# Nanobody edits against cytochrome c

Target, cytochrome c from Hyphomicrobiales: MKRTVFVASLLALGVTAAIAQSDVVEQRQDLMKQMGAQTRPIGGMLRGQEPFDLAKVQAGLKVFADNSQKAATLFPENTKGVGDTEALPSIWENKPKFDTAMSKFNQDAKTALASIKDEASFKAEMPKVMQNCGACHNDFRKKS

Starting nanobody, numbered sequentially along the chain: EVQLVESGGGLVQAGGSLRLSCVASGIDSDSFWMAWYRQPPGNERDWVATIFGDTPLYADSVKGRFTVSRDNAKNTLYLQMNSLEPEDTATYYCWDFEYDIWGQGTLVTVSS

The two are predicted to dock like this:
Amino acid sequence: MKRTVFVASLLALGVTAAIAQSDVVEQRQDLMKQMGAQTRPIGGMLRGQEPFDLAKVQAGLKVFADNSQKAATLFPENTKGVGDTEALPSIWENKPKFDTAMSKFNQDAKTALASIKDEASFKAEMPKVMQNCGACHNDFRKKS
Amino acid sequence: EVQLVESGGGLVQAGGSLRLSCVASGIDSDSFWMAWYRQPPGNERDWVATIFGDTPLYADSVKGRFTVSRDNAKNTLYLQMNSLEPEDTATYYCWDFEYDIWGQGTLVTVSS
């Protein structure tokens, strides 16, 4: 009983630890997918292919703000190289630069959420928010 | 298959001009977000210019000298580079955000 319980506890802890690391990687990927899903309707409006819709813009910016804040906490050292390898080691090698980039994206999204009121302000402000995606992906995401 | 193919690089004298092209295949002609990056010899890849819909953005080092544009009918992104300097020597890459894909690059060499 004591030895069996001890072995079962060690196996359960080992399995739950591996699942927890994989879940963290899956969570950050899902947050990124949610943000990516907002970019097509935003792009359609910027190209004039879709009518401007303030509610969709605000919803997209809220996803950017919420998800960038959540994702910033989902790069602990023990997930470096775990599961999906899209994230470059440079995230962990220069964590302060990565954290600053995530914070800037969050702040730019919040600022735009407050300032965009119509199509004119959307066209003026949204490209600045979107540029954060390219800047971060260039530094911290594997290139295809 | 989605592909980006750059062309138009070459050797040019300082003060000269080049126009780079990036032809996209397998991509929706309405892709809203494309960009130019460059990698100087021995250095990291740096941002040059971006186009969001019809709105261009430029790195400070190229403002007033470079113009990004696109022709949706030809599914082609352009970079017009004027008043070229030796510091503009690099391999130039185009990038599409929606597919997160890069071209193979085209080399620009600016001689003094």

Every structure and binding outcome here is computed rather than measured.

## Trial 1: T55S

Does T55S sacrifice binding strength?

Prediction: No, strength is about preserved. In CDR2, T55 rests against target P127. Serine, a methyl group smaller, only grazes target K123 and P127, while binder F52 gains contact with target L46. The methyl appears dispensable. The starting design remains the incumbent, the best so far.

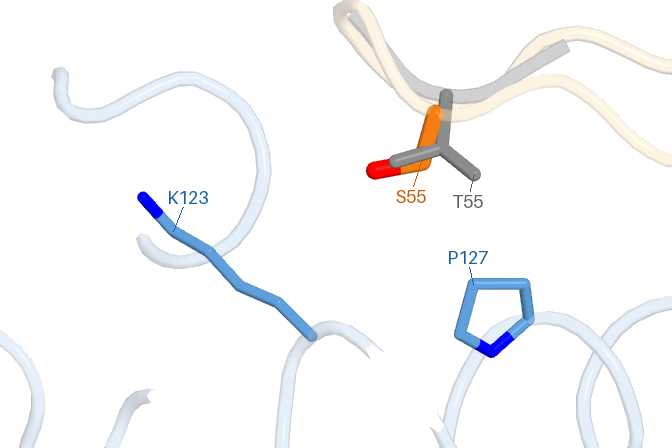
T55S beside target K123 and P127, with the old side chain grey, the new one orange and target residues blue. The close-ups each come from a single predicted structure, whose polar contacts are dashed; only those that persist from model to model count as bonds in the text.

## Trial 2: D100Q

Could you tell me whether D100Q improves affinity for the target?

Prediction: No, affinity drops. D100 in CDR3 forms a salt bridge with R141 in a target loop, and the glutamine variant has no reliable docked structure. Glutamine is polar but neutral, so losing the charge pairing is a likely cause. The incumbent stays.

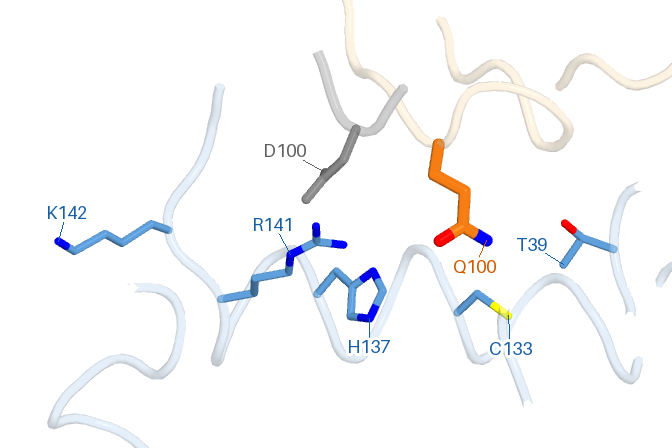
D100Q with target H137, R141 and K142.

## Trial 3: F32M, G53L, D100V

Following F32M, G53L and D100V, how does the binder compare with the incumbent?

Prediction: It binds far worse, and cannot be placed with confidence. F32 in CDR1 lies against target T39, G43 and R47, and methionine replaces its rigid ring with a flexible chain. Leucine adds bulk where CDR2's G53 skims target L46 and R47, and valine removes the charge facing target R141. Any of these could contribute, and none is kept.

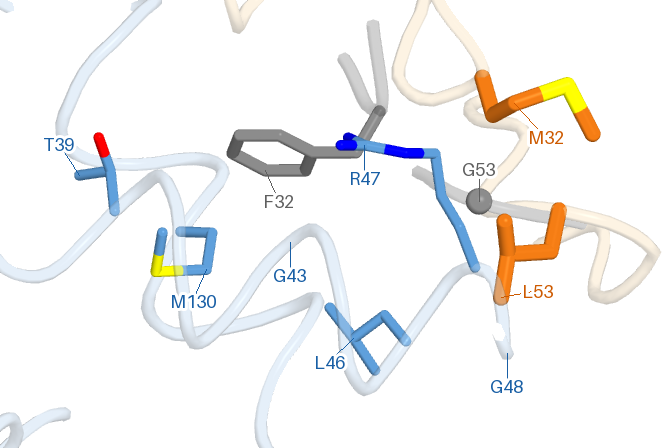
F32M and G53L with target T39, G43, L46 and R47.

## Trial 4: D28T

Does D28T favour binding or disfavour it?

Prediction: Neither, it seems. This CDR1 position makes no lasting target contact as aspartate or threonine, which probably explains why its charge matters little. The incumbent is unchanged.

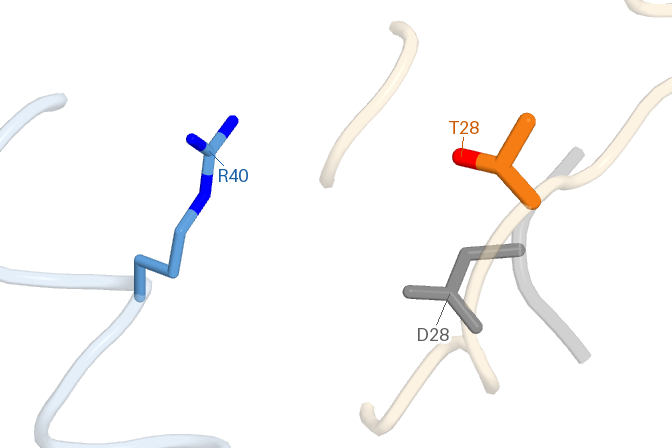
D28T with target R40.

## Trial 5: T50I, F52Y, L57E

If T50I, F52Y and L57E were made, would binding suffer?

Prediction: Yes, severely, and no dependable binding arrangement emerges. In the incumbent's CDR2, T50 hydrogen-bonds to target Q131, F52 covers target P127, M130 and Q131, and L57 meets target P127. The edits remove a hydrogen-bonding hydroxyl while bringing another hydroxyl and a charge to a largely nonpolar patch. That mismatch is a plausible cause, and the edits are discarded.

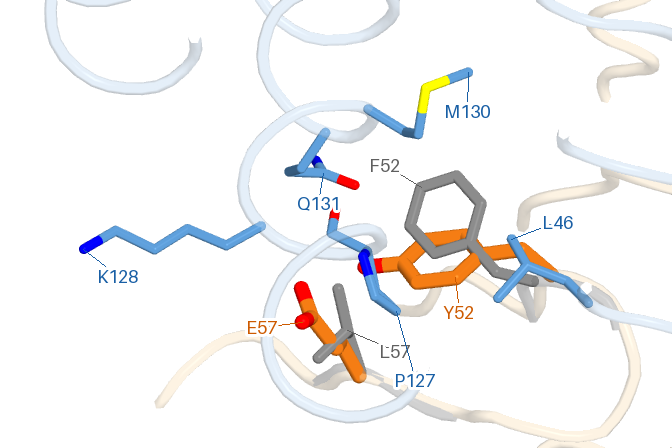
F52Y and L57E, laid onto the earlier design's pose, with target P127, K128, M130 and Q131.

## Trial 6: F97I, D100P

How do F97I and D100P affect the thermodynamic favourability of binding?

Prediction: It goes down sharply, leaving the variant's placement uncertain. F97 in CDR3 sits against target T39 and C133, which the shorter isoleucine may not reach. Proline at 100 cannot pair with target R141 and also constrains the loop backbone. Their effects cannot be separated, and the incumbent stands.

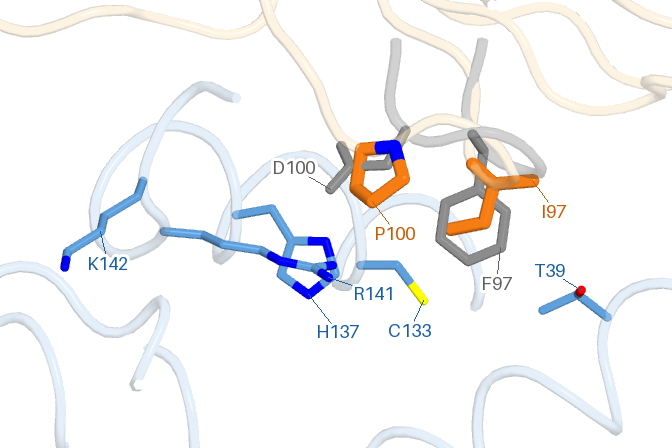
F97I and D100P with target T39, C133, H137 and R141.

## Trial 7: F52I, W95Y

Do F52I and W95Y sacrifice binding strength?

Prediction: No, strength improves. I52 keeps the phenylalanine's contacts with target P127 and M130, though not Q131. In CDR3, W95 lies on target G134, whereas Y95 merely brushes target H137. Binder F97 trades target T39 for G134. Smaller side chains may let the surfaces settle together, but the contacts do not clearly explain the gain. Both edits enter the new incumbent.

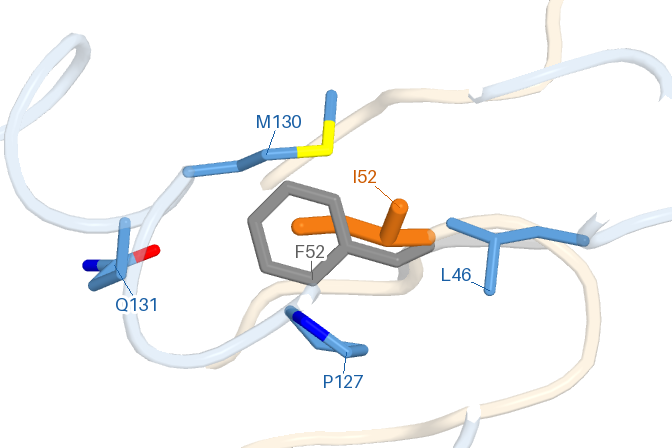
F52I with target L46, P127, M130 and Q131.

## Trial 8: S29D, D100E

Could you tell me whether S29D and D100E improve affinity?

Prediction: No, affinity is roughly steady. CDR1 position 29 stays peripheral, grazing target R47 instead of R40. E100 retains the salt bridge to target R141, losing both the aspartate's backbone hydrogen bond to target S144 and its closeness to the like-charged target E86. Alongside D100Q, this suggests that charge matters more here than length. Neither edit is adopted.

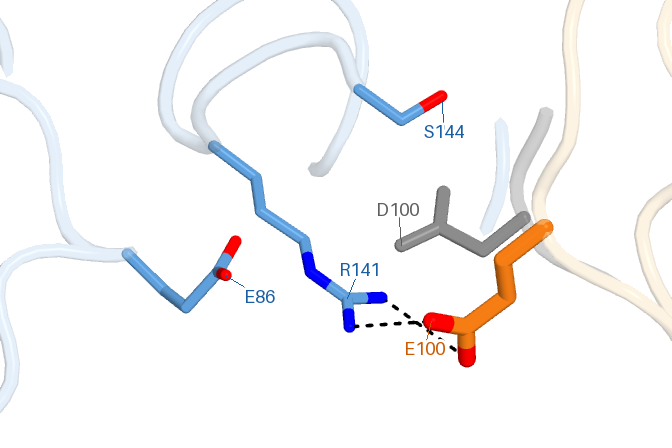
D100E with target E86, R141 and S144.

## Trial 9: T50I, I52R, L57D

Following T50I, I52R and L57D, how does the binder compare with the incumbent?

Prediction: It binds far worse, with no trustworthy docking. Isoleucine at 50 again cannot hydrogen-bond to target Q131. Charges replace I52, which covers target P127 and M130, and L57, which covers target P127. Burying charges there is probably costly, although T50I, shared with trial 5, could also be responsible. The incumbent stays.

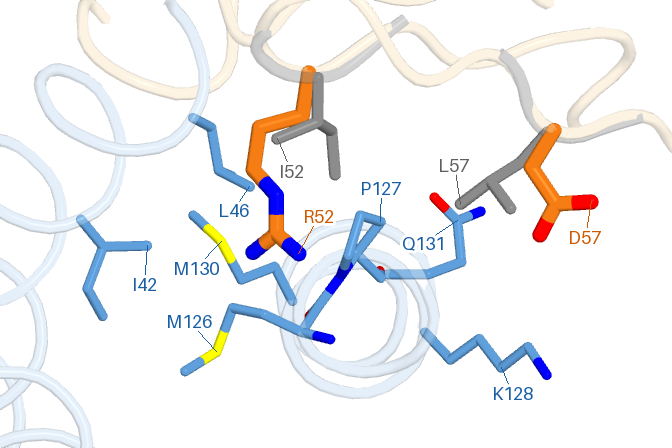
I52R and L57D, laid onto the earlier design's pose, with target P127, K128, M130 and Q131.

## Trial 10: S31W, G53D, T55F

Do S31W, G53D and T55F favour binding or disfavour it?

Prediction: They strongly disfavour it, and the complex has no well-defined geometry. S31 in CDR1 hydrogen-bonds through its backbone to target R47, G53 skims target L46 and R47, and T55 touches target P127. Replacing these small residues with bulky rings and an acid may crowd the interface or distort the loops. None is carried forward.

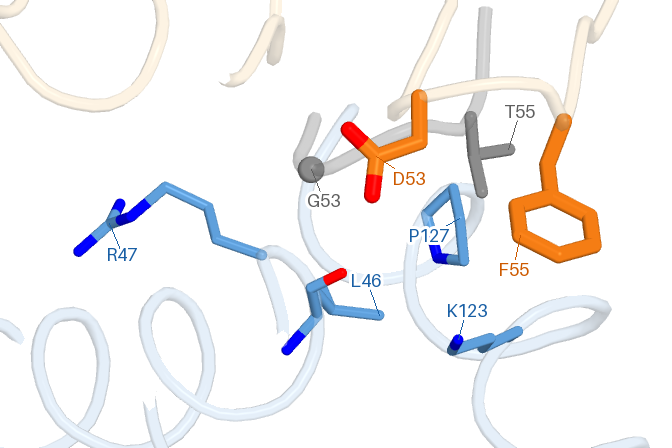
T55F and G53D with target L46, R47, K123 and P127.

## Trial 11: W33Y

If W33Y were made, would binding suffer?

Prediction: No, binding would actually improve. W33 in CDR1 presses against target T39, M130 and C133. Tyrosine keeps M130, adds Q131 and hydrogen-bonds to the target backbone at Q131 and G134. Binder I52 also gains target Q131. A ring tipped with a hydroxyl seems to suit this helix, where glycine leaves the backbone accessible. Y33 joins the incumbent.

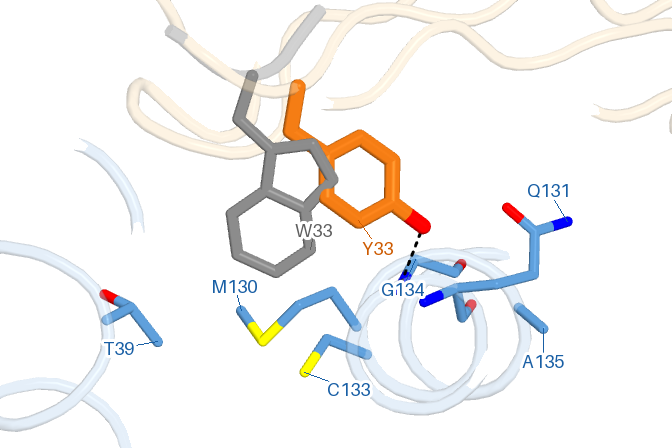
W33Y with target M130, Q131, C133 and G134.

## Trial 12: Y33W, Y95W, I101Y

How do Y33W, Y95W and I101Y affect the thermodynamic favourability of binding?

Prediction: It goes down. W33 spreads over target M130, Q131, C133 and G134 but lacks the tyrosine's hydrogen bonds. Position 95 only grazes the target either way, and Y101 in CDR3 loses the isoleucine's faint contact with target S144. Binder I52 and F97 lose target Q131 and C133, respectively. Given trial 11, the missing hydrogen bonds probably contribute. The incumbent stands.

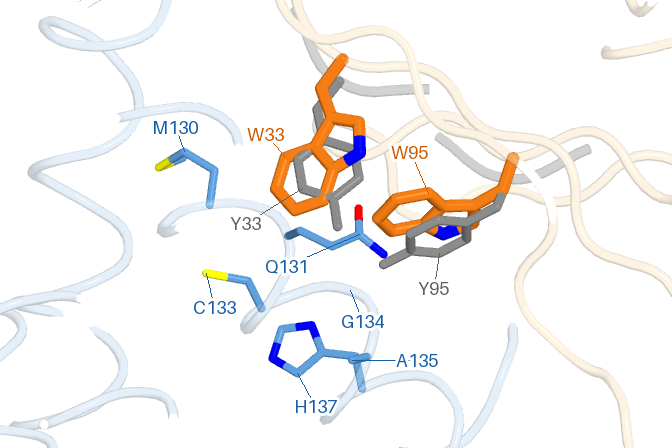
Y33W and Y95W with target M130, Q131, G134 and H137.

## Trial 13: G53S, L57N

Do G53S and L57N sacrifice binding strength?

Prediction: Yes, strength is sacrificed. S53 goes beyond glycine's light touch, contacting target L46 and hydrogen-bonding to its backbone. However, L57 rests on target P127 and Q131, while N57 only brushes Q131, and binder F32 loses target T39. The lost nonpolar contact may outweigh the new bond. Both edits are dropped.

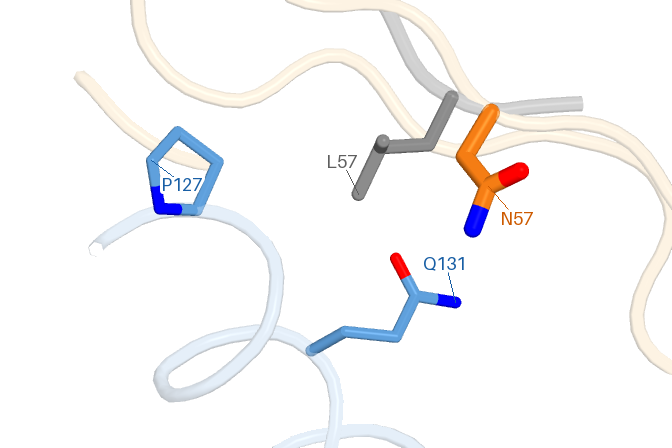
L57N with target P127 and Q131.

## Trial 14: S31L, G53L, F97M

Could you tell me whether S31L, G53L and F97M improve affinity?

Prediction: No, affinity drops. Position 31 grazes target R47 either way, L53 settles against target L46 and R47, and M97 keeps target T39 and C133 but loses the phenylalanine's contact with H137. Binder Y33 gains a hydrogen bond to the target's M130 backbone, Y95 meets target G134, and W102 replaces D100 in bonding to target S144. These mixed changes leave the drop unexplained. The incumbent stays.

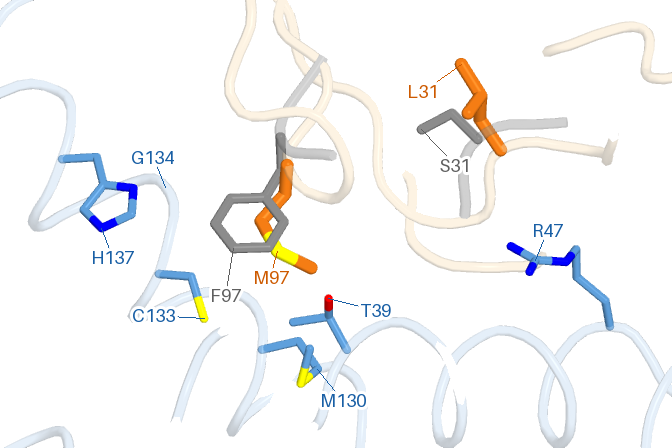
F97M and S31L with target T39, R47, C133 and H137.

## Trial 15: D30W, L57F, I101Y

Following D30W, L57F and I101Y, how does the binder compare with the incumbent?

Prediction: It binds better. In CDR1, W30 gives up the aspartate's salt bridge to target R47, but lies against both L46 and R47 and hydrogen-bonds to R47 through its backbone. F57 extends the leucine's coverage of target P127 and Q131 to K128, while Y101 makes no stable contact.

Binder Y33 switches a hydrogen bond from the target's Q131 backbone to M130 and leaves Q131, and binder F32 leaves target R47. Framework Y37 gains a hydrogen bond to target N138, which framework W47 now contacts too. Broader aromatic coverage plausibly helps, though no edit is isolated. All three are kept.

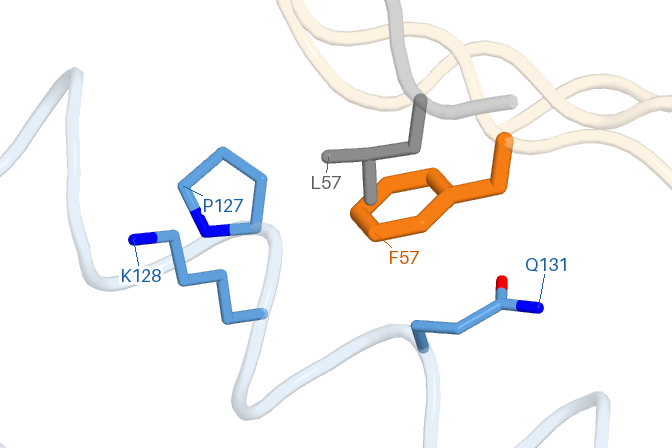
L57F with target P127, K128 and Q131.

## What this target wants

The best design carries D30W, W33Y, F52I, L57F, W95Y and I101Y. It is predicted to bind far better than the start, with a confidently modelled interface.

Final sequence: EVQLVESGGGLVQAGGSLRLSCVASGIDSWSFYMAWYRQPPGNERDWVATIIGDTPFYADSVKGRFTVSRDNAKNTLYLQMNSLEPEDTATYYCYDFEYDYWGQGTLVTVSS

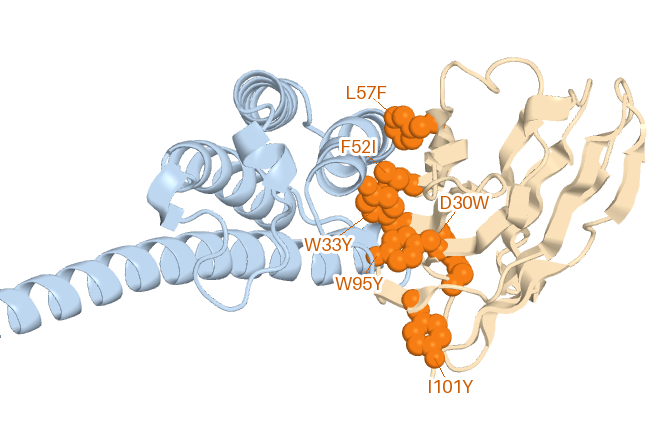
The final complex, with the target pale blue, the binder pale orange and side chains that differ from the start as orange spheres.

The predictions favour aromatic and nonpolar side chains against the target's helices. Binder W30 and F32 cover the stretch from target T39 to R47, where binder E98 adds a salt bridge to R47. Binder I52, T55 and F57 gather around target P127, F97 rests on target G134, and Y37 and W47 hold target N138. The best-supported single choice is tyrosine at binder position 33, whose ring meets target M130 while its hydroxyl reaches the helix backbone.

The predictions also favour keeping an acid at binder position 100, although its salt bridge to target R141 is not among the final model's main contacts. They caution against charge at binder 52, polar or charged residues at 57, and replacing T50, G53 or F97, though these warnings all come from combined edits. Extra contact alone does not ensure better predicted binding.